Researcher: The surface this nanobody covers is a helical face of FlgC, a rod protein of the bacterial flagellar basal body, where hydrophobic side chains lie among charged and polar ones.

The target sequence is: MKWGRGMLKFFALFNILAITSYAGEGDSLSSAIAISAAGMRAQNERLKIITQNIANSEVTGANPNEDPYRRKQIIFKNVYNDNLKAVTVKVDRITPDKSDFILKYEPNHPAADANGYVKYPNINNVIESVDAKEAQRTFEANLSAMEIARANQSKIIDLMR

The starting nanobody is: DVQLVESGGGLVQPGGSLRLSCAASGRTLSDYNSGWFRQAPGKEREFIGAIFRGEGFAFYALSEYGRFTISRDNSKNTLYLQMNSLRPEDTAVYYCAAIRGLRVLKASSYDYWGQGTLVTVSS

How should I read the comparisons?

Modeller: Every structure and outcome here is a computed prediction, with no experimental test behind it. Each trial is compared with the parent, the best design up to that point. Residues are numbered sequentially along each chain, with no antibody numbering scheme.

Researcher: The first trial is L102V, in the binder's CDR3. The leucine rests against target residues M146, E147 and R150. What happens?

Modeller: The calculation disfavors it, and gives the variant no reliable placement on the target. Valine is shorter and branches next to the backbone, so it may fail to reach the target's methionine and the hydrocarbon stem of its arginine.

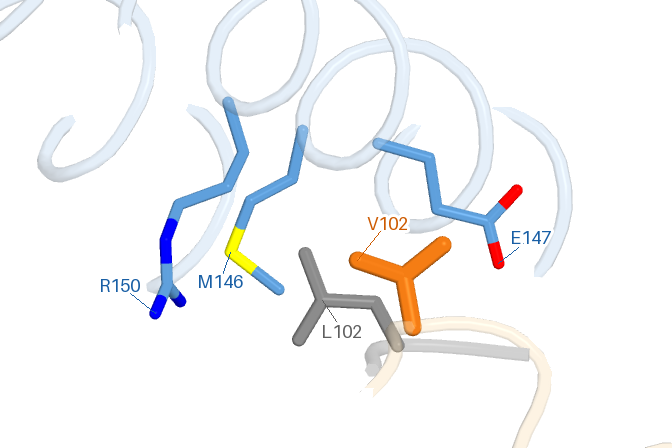
L102V overlaid on the parent's pose near target M146, E147 and R150, with the old side chain gray, the new one orange and target residues blue. The close-ups each come from a single predicted structure, whose polar contacts are dashed; the description keeps to bonds found in a majority of the models.

Researcher: In the same loop, L105 touches target E140 and L143. What about L105V?

Modeller: This mutation is also disfavored. Its contacts are uncertain, but a plausible reading is that valine, though still hydrophobic, cannot reproduce the fit of leucine against target L143.

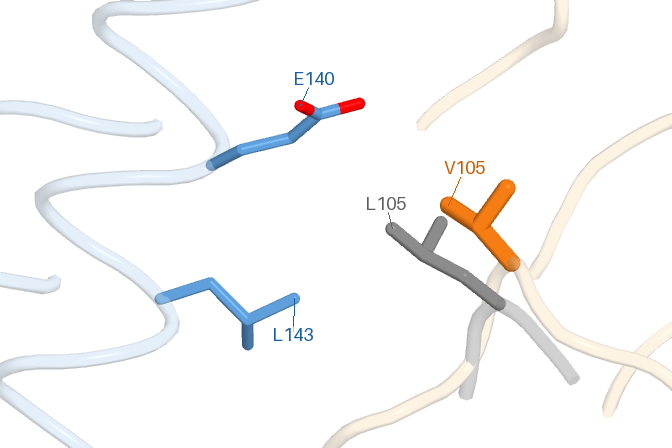
L105V beside target E140 and L143.

Researcher: In CDR2, the backbone of A58 hydrogen bonds to target N44, and F59 lies against target F139. How do A58H and F59H fare together?

Modeller: The pair is strongly disfavored, and no dependable pose emerges. Histidine adds bulk at 58 and polarity at 59. Either could disturb the interface, and this trial alone cannot separate them.

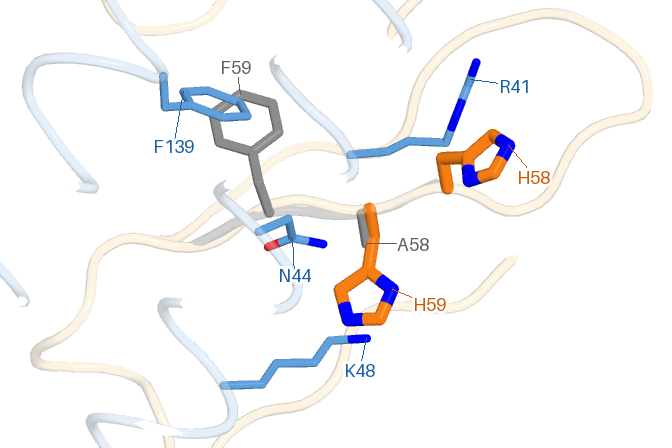
A58H and F59H overlaid on the parent's pose, with target R41, N44, K48 and F139.

Researcher: And F59H alone, changing only the ring that meets target F139?

Modeller: The calculation disfavors it, though less than the pair, which suggests that A58H adds a cost of its own there. The new contacts are unresolved. A smaller, more polar ring is probably a poorer partner for the target's phenylalanine.

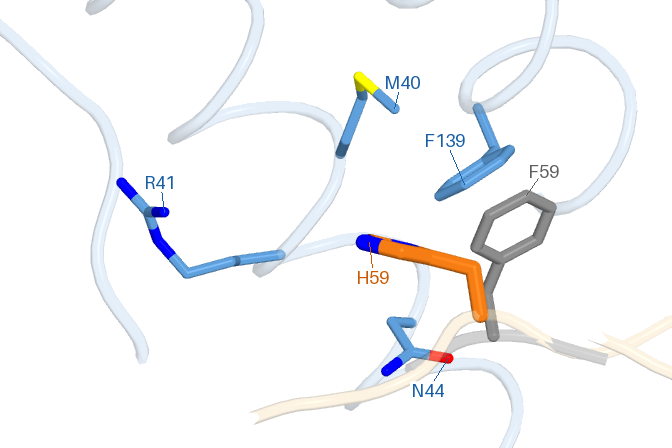
F59H overlaid on the parent's pose, with target M40, R41, N44 and F139.

Researcher: F59N puts an amide in place of that same ring. How does it compare with the parent?

Modeller: It is strongly disfavored, with no trustworthy pose to inspect. Histidine at least keeps an aromatic ring, whereas asparagine is small and polar, so I infer that target F139 prefers a broad, largely nonpolar face opposite it.

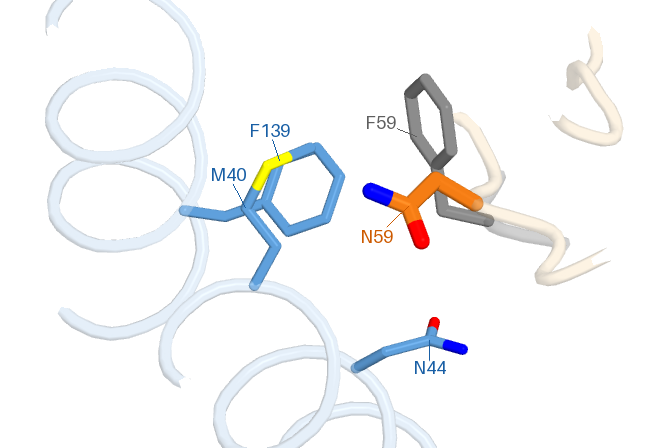
F59N overlaid on the parent's pose, with target M40, N44 and F139.

Researcher: Nearby in CDR2, F57 sits against target M40, R41 and F139. What does F57E do?

Modeller: The calculation disfavors this one heavily and cannot place the binder with confidence. Glutamate could in principle pair with target R41, but it removes the ring and brings a charge next to two hydrophobic side chains, which likely costs more.

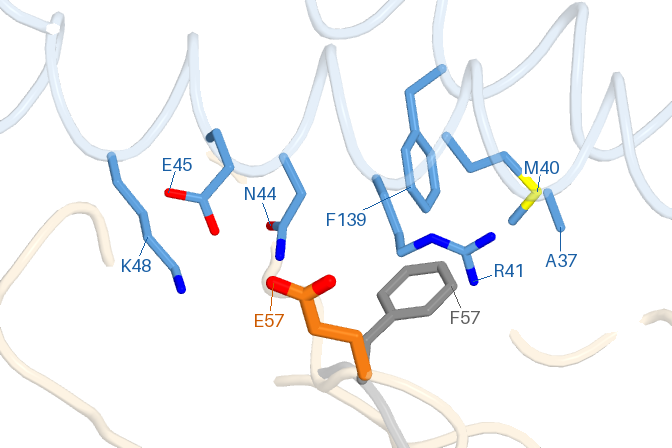
F57E overlaid on the parent's pose, among target residues including M40, R41, N44 and F139.

Researcher: Back in CDR3, V104 only grazes target L143. What is the result for V104K?

Modeller: Lysine is disfavored. With no settled pose and so light an original contact, the cause is unclear. A long, charged side chain may be awkward beside the target's leucine, or it may alter the loop's shape.

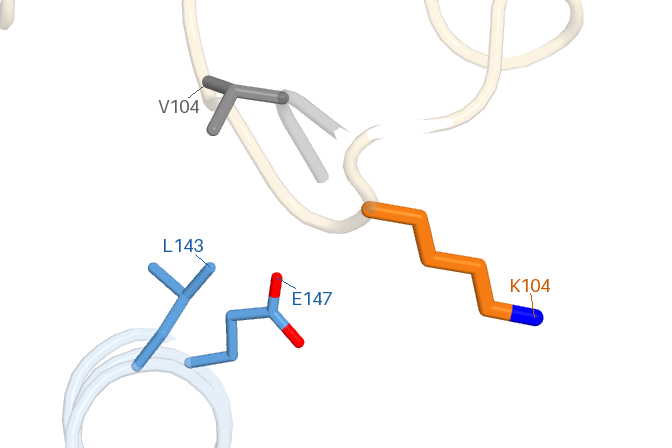
V104K overlaid on the parent's pose, with target L143 and E147.

Researcher: The next trial combines L102Y and L105V. The first leucine meets target M146, E147 and R150, and the second meets E140 and L143. What follows?

Modeller: Together they are disfavored by a wide margin, and neither new side chain can be located reliably. L105V alone is less damaging, so tyrosine seems to add to the penalty, at least in this combination.

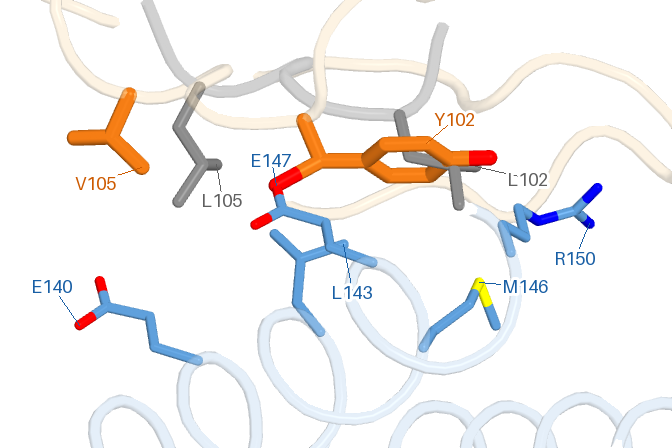
L102Y and L105V with target E140, L143, M146, E147 and R150.

Researcher: What about L102R, at the same contact with target M146, E147 and R150?

Modeller: The calculation disfavors arginine, leaving its contacts undetermined. This patch carries both charges, so any attraction to target E147 may be offset by repulsion from R150 and the cost of partly burying a charged group.

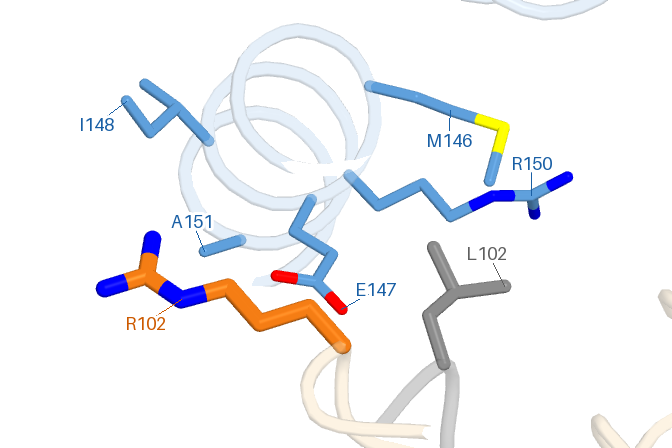
L102R with target M146, E147, I148, R150 and A151.

Researcher: L105M changes the leucine lying against target E140 and L143. How does that go?

Modeller: Methionine is disfavored here, and the pose is again uncertain. Since both a shorter and a longer hydrophobic residue fall behind, the particular branched shape of leucine probably matters. The starting design remains the parent.

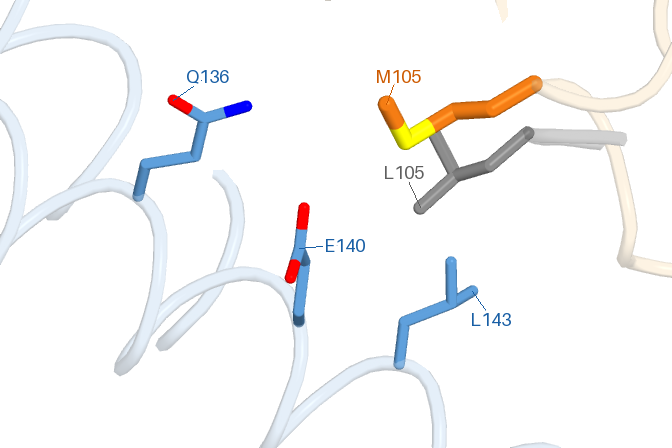
L105M with target Q136, E140 and L143.

Researcher: Now take F59Y with R103S. F59 contacts target F139, while R103, in CDR3, leans on target E147 and hydrogen bonds to it through the backbone. What is the outcome?

Modeller: The calculation favors the pair, and both mutations pass into the new parent. Y59 keeps the contact with target F139 and adds a hydrogen bond to Q136. S103 retains the backbone bond to target E147 and forms another through its side chain. Either new bond could help, as could shedding a long, flexible arginine, but neither mutation can take the credit alone.

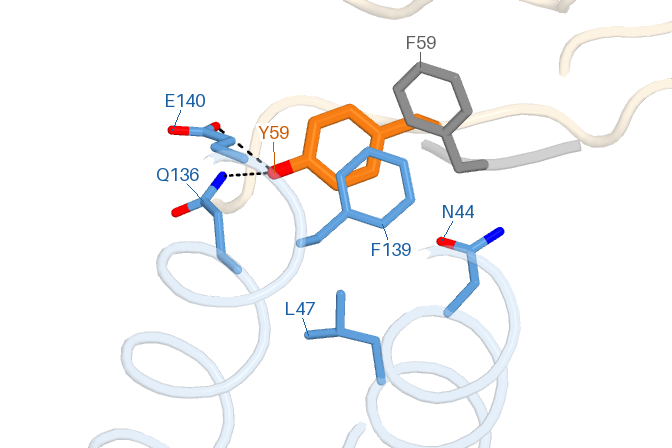
F59Y with target N44, L47, Q136, F139 and E140.

Researcher: In this parent, L102 still touches target M146, E147 and R150. What does L102F give?

Modeller: It is disfavored, so the parent stands. There is no reliable pose to explain why. Phenylalanine is thoroughly nonpolar, which suggests that hydrophobicity alone is not enough at this position.

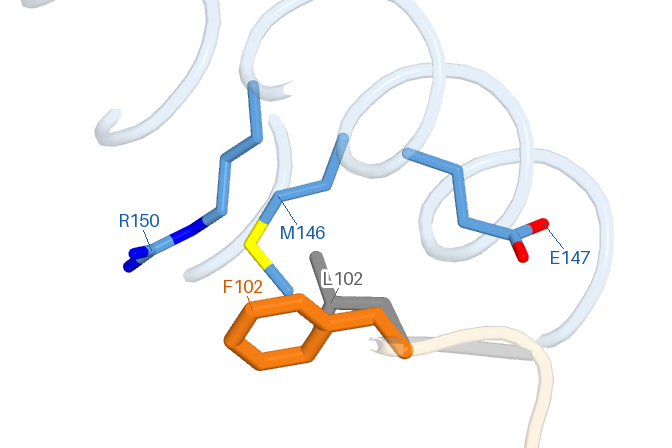
L102F overlaid on the parent's pose, with target M146, E147 and R150.

Researcher: Consider Y59F with L102M. The tyrosine touches target F139 and bonds to Q136, and the leucine has those same neighbors, M146, E147 and R150. How do they fare?

Modeller: This combination is favored by the calculation and becomes the parent. F59 gives up the hydrogen bond but stays against target F139, while M102 meets the same residues as leucine. Flexible methionine may settle onto them more comfortably, although its effect is not isolated. The bond to target Q136 appears dispensable in this setting.

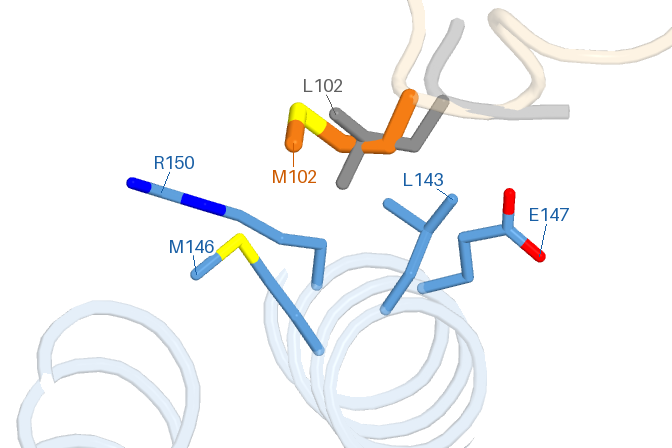
L102M with target L143, M146, E147 and R150.

Researcher: Here S103 only brushes target E147, and V104 only brushes L143. What about S103D with V104I?

Modeller: The calculation strongly disfavors them, and neither is kept. Without a dependable pose, I can only suggest that aspartate is repelled by target E147. The larger isoleucine could also contribute.

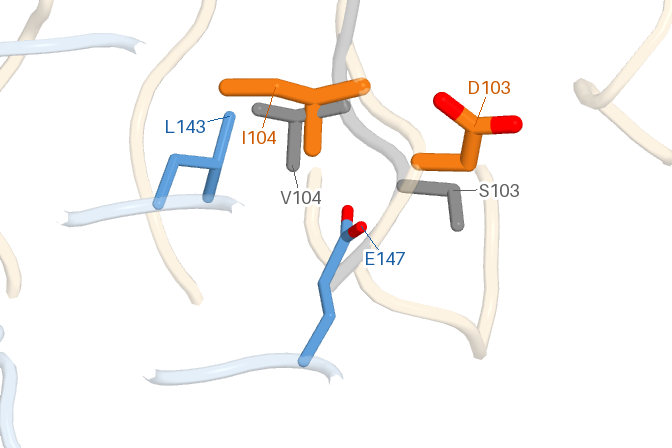
S103D and V104I with target L143 and E147.

Researcher: In the current parent, F57 lies against target M40, R41, N44 and F139. What happens with F57W?

Modeller: Tryptophan is favored and carries forward. It touches the same target residues, so the likely gain is fuller coverage by a larger ring system. Taken with the result for glutamate, this points to a site suited to a broad aromatic surface.

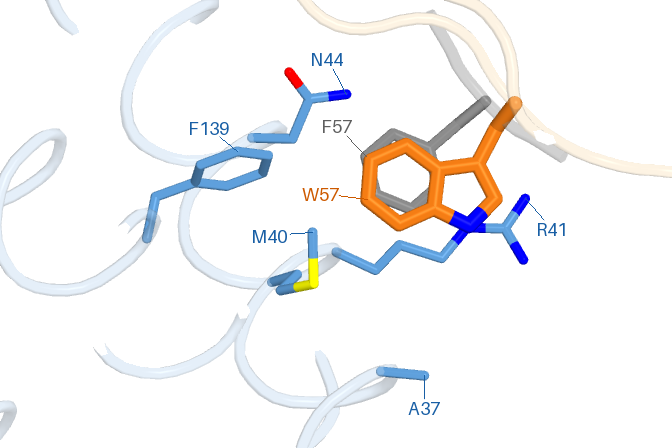
F57W with target A37, M40, R41, N44 and F139.

Researcher: And M102W, where the methionine contacts target M146, E147 and R150?

Modeller: The calculation favors it, making this variant the parent. W102 rests on target M146 and R150 but no longer on E147, and binder S103 loses the backbone hydrogen bond it makes to E147 in the preceding parent. Those losses do not explain a gain. Perhaps the indole lies especially well against methionine and arginine, but that would be a specific fit, since phenylalanine and the tyrosine combination are disfavored in earlier parents.

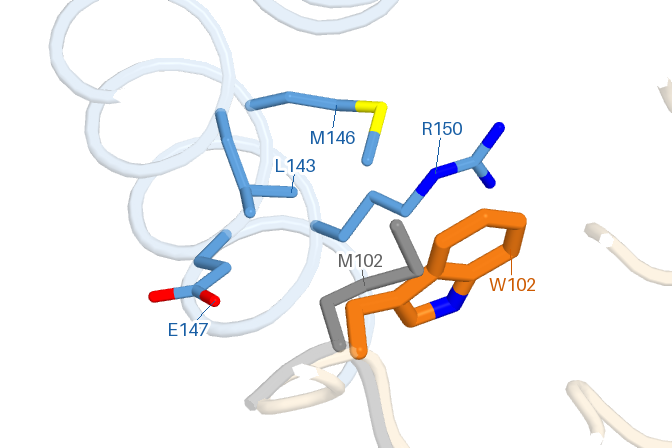
M102W with target L143, M146, E147 and R150.

Researcher: Which design is best overall?

Modeller: That last variant, which the calculation strongly favors over the start. It carries F57W, L102W and R103S, with position 59 back at phenylalanine, and its interface is predicted with confidence.

Its sequence is: DVQLVESGGGLVQPGGSLRLSCAASGRTLSDYNSGWFRQAPGKEREFIGAIFRGEGWAFYALSEYGRFTISRDNSKNTLYLQMNSLRPEDTAVYYCAAIRGWSVLKASSYDYWGQGTLVTVSS

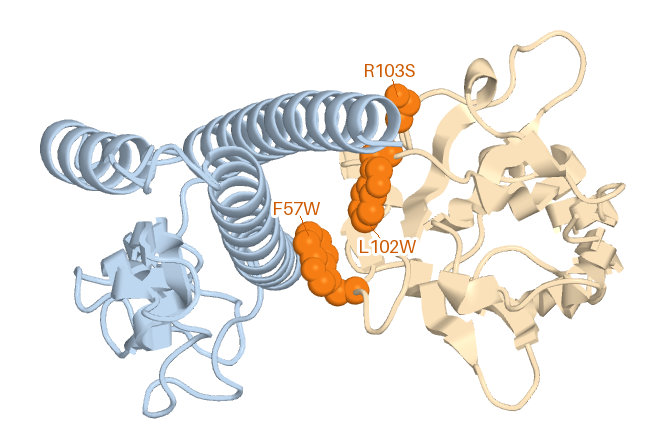
The whole final complex, with the target pale blue, the binder pale orange and side chains that differ from the start as orange spheres.

Researcher: So what does this target want from a binder?

Modeller: In CDR2, the predictions favor aromatic residues around target M40 and F139: tryptophan at 57, and phenylalanine or possibly tyrosine at 59. Between them, alanine at 58 supplies a backbone bond to target N44. In CDR3, they favor tryptophan at 102 against target M146 and R150, with valine at 104 and leucine at 105 over target L143. Serine at 103 belongs to the best design, though its own contribution is never isolated.

The modelled interface also includes binder F52 on target M40, framework L62 on target A132, K133 and Q136, and framework Y65, which bonds to target N44 and touches L47, K48 and T51. No trial varies these positions.

The predictions argue against charge at 57 or 104 in the forms tried, smaller polar residues at 59, valine, arginine or phenylalanine at 102, and valine or methionine at 105. Histidine at 58, tyrosine at 102, and aspartate at 103 with isoleucine at 104 look unfavorable too, though each is seen only in combination. Despite the many charges on this face of FlgC, the predictions favor well-fitted hydrophobic and aromatic side chains over added charges.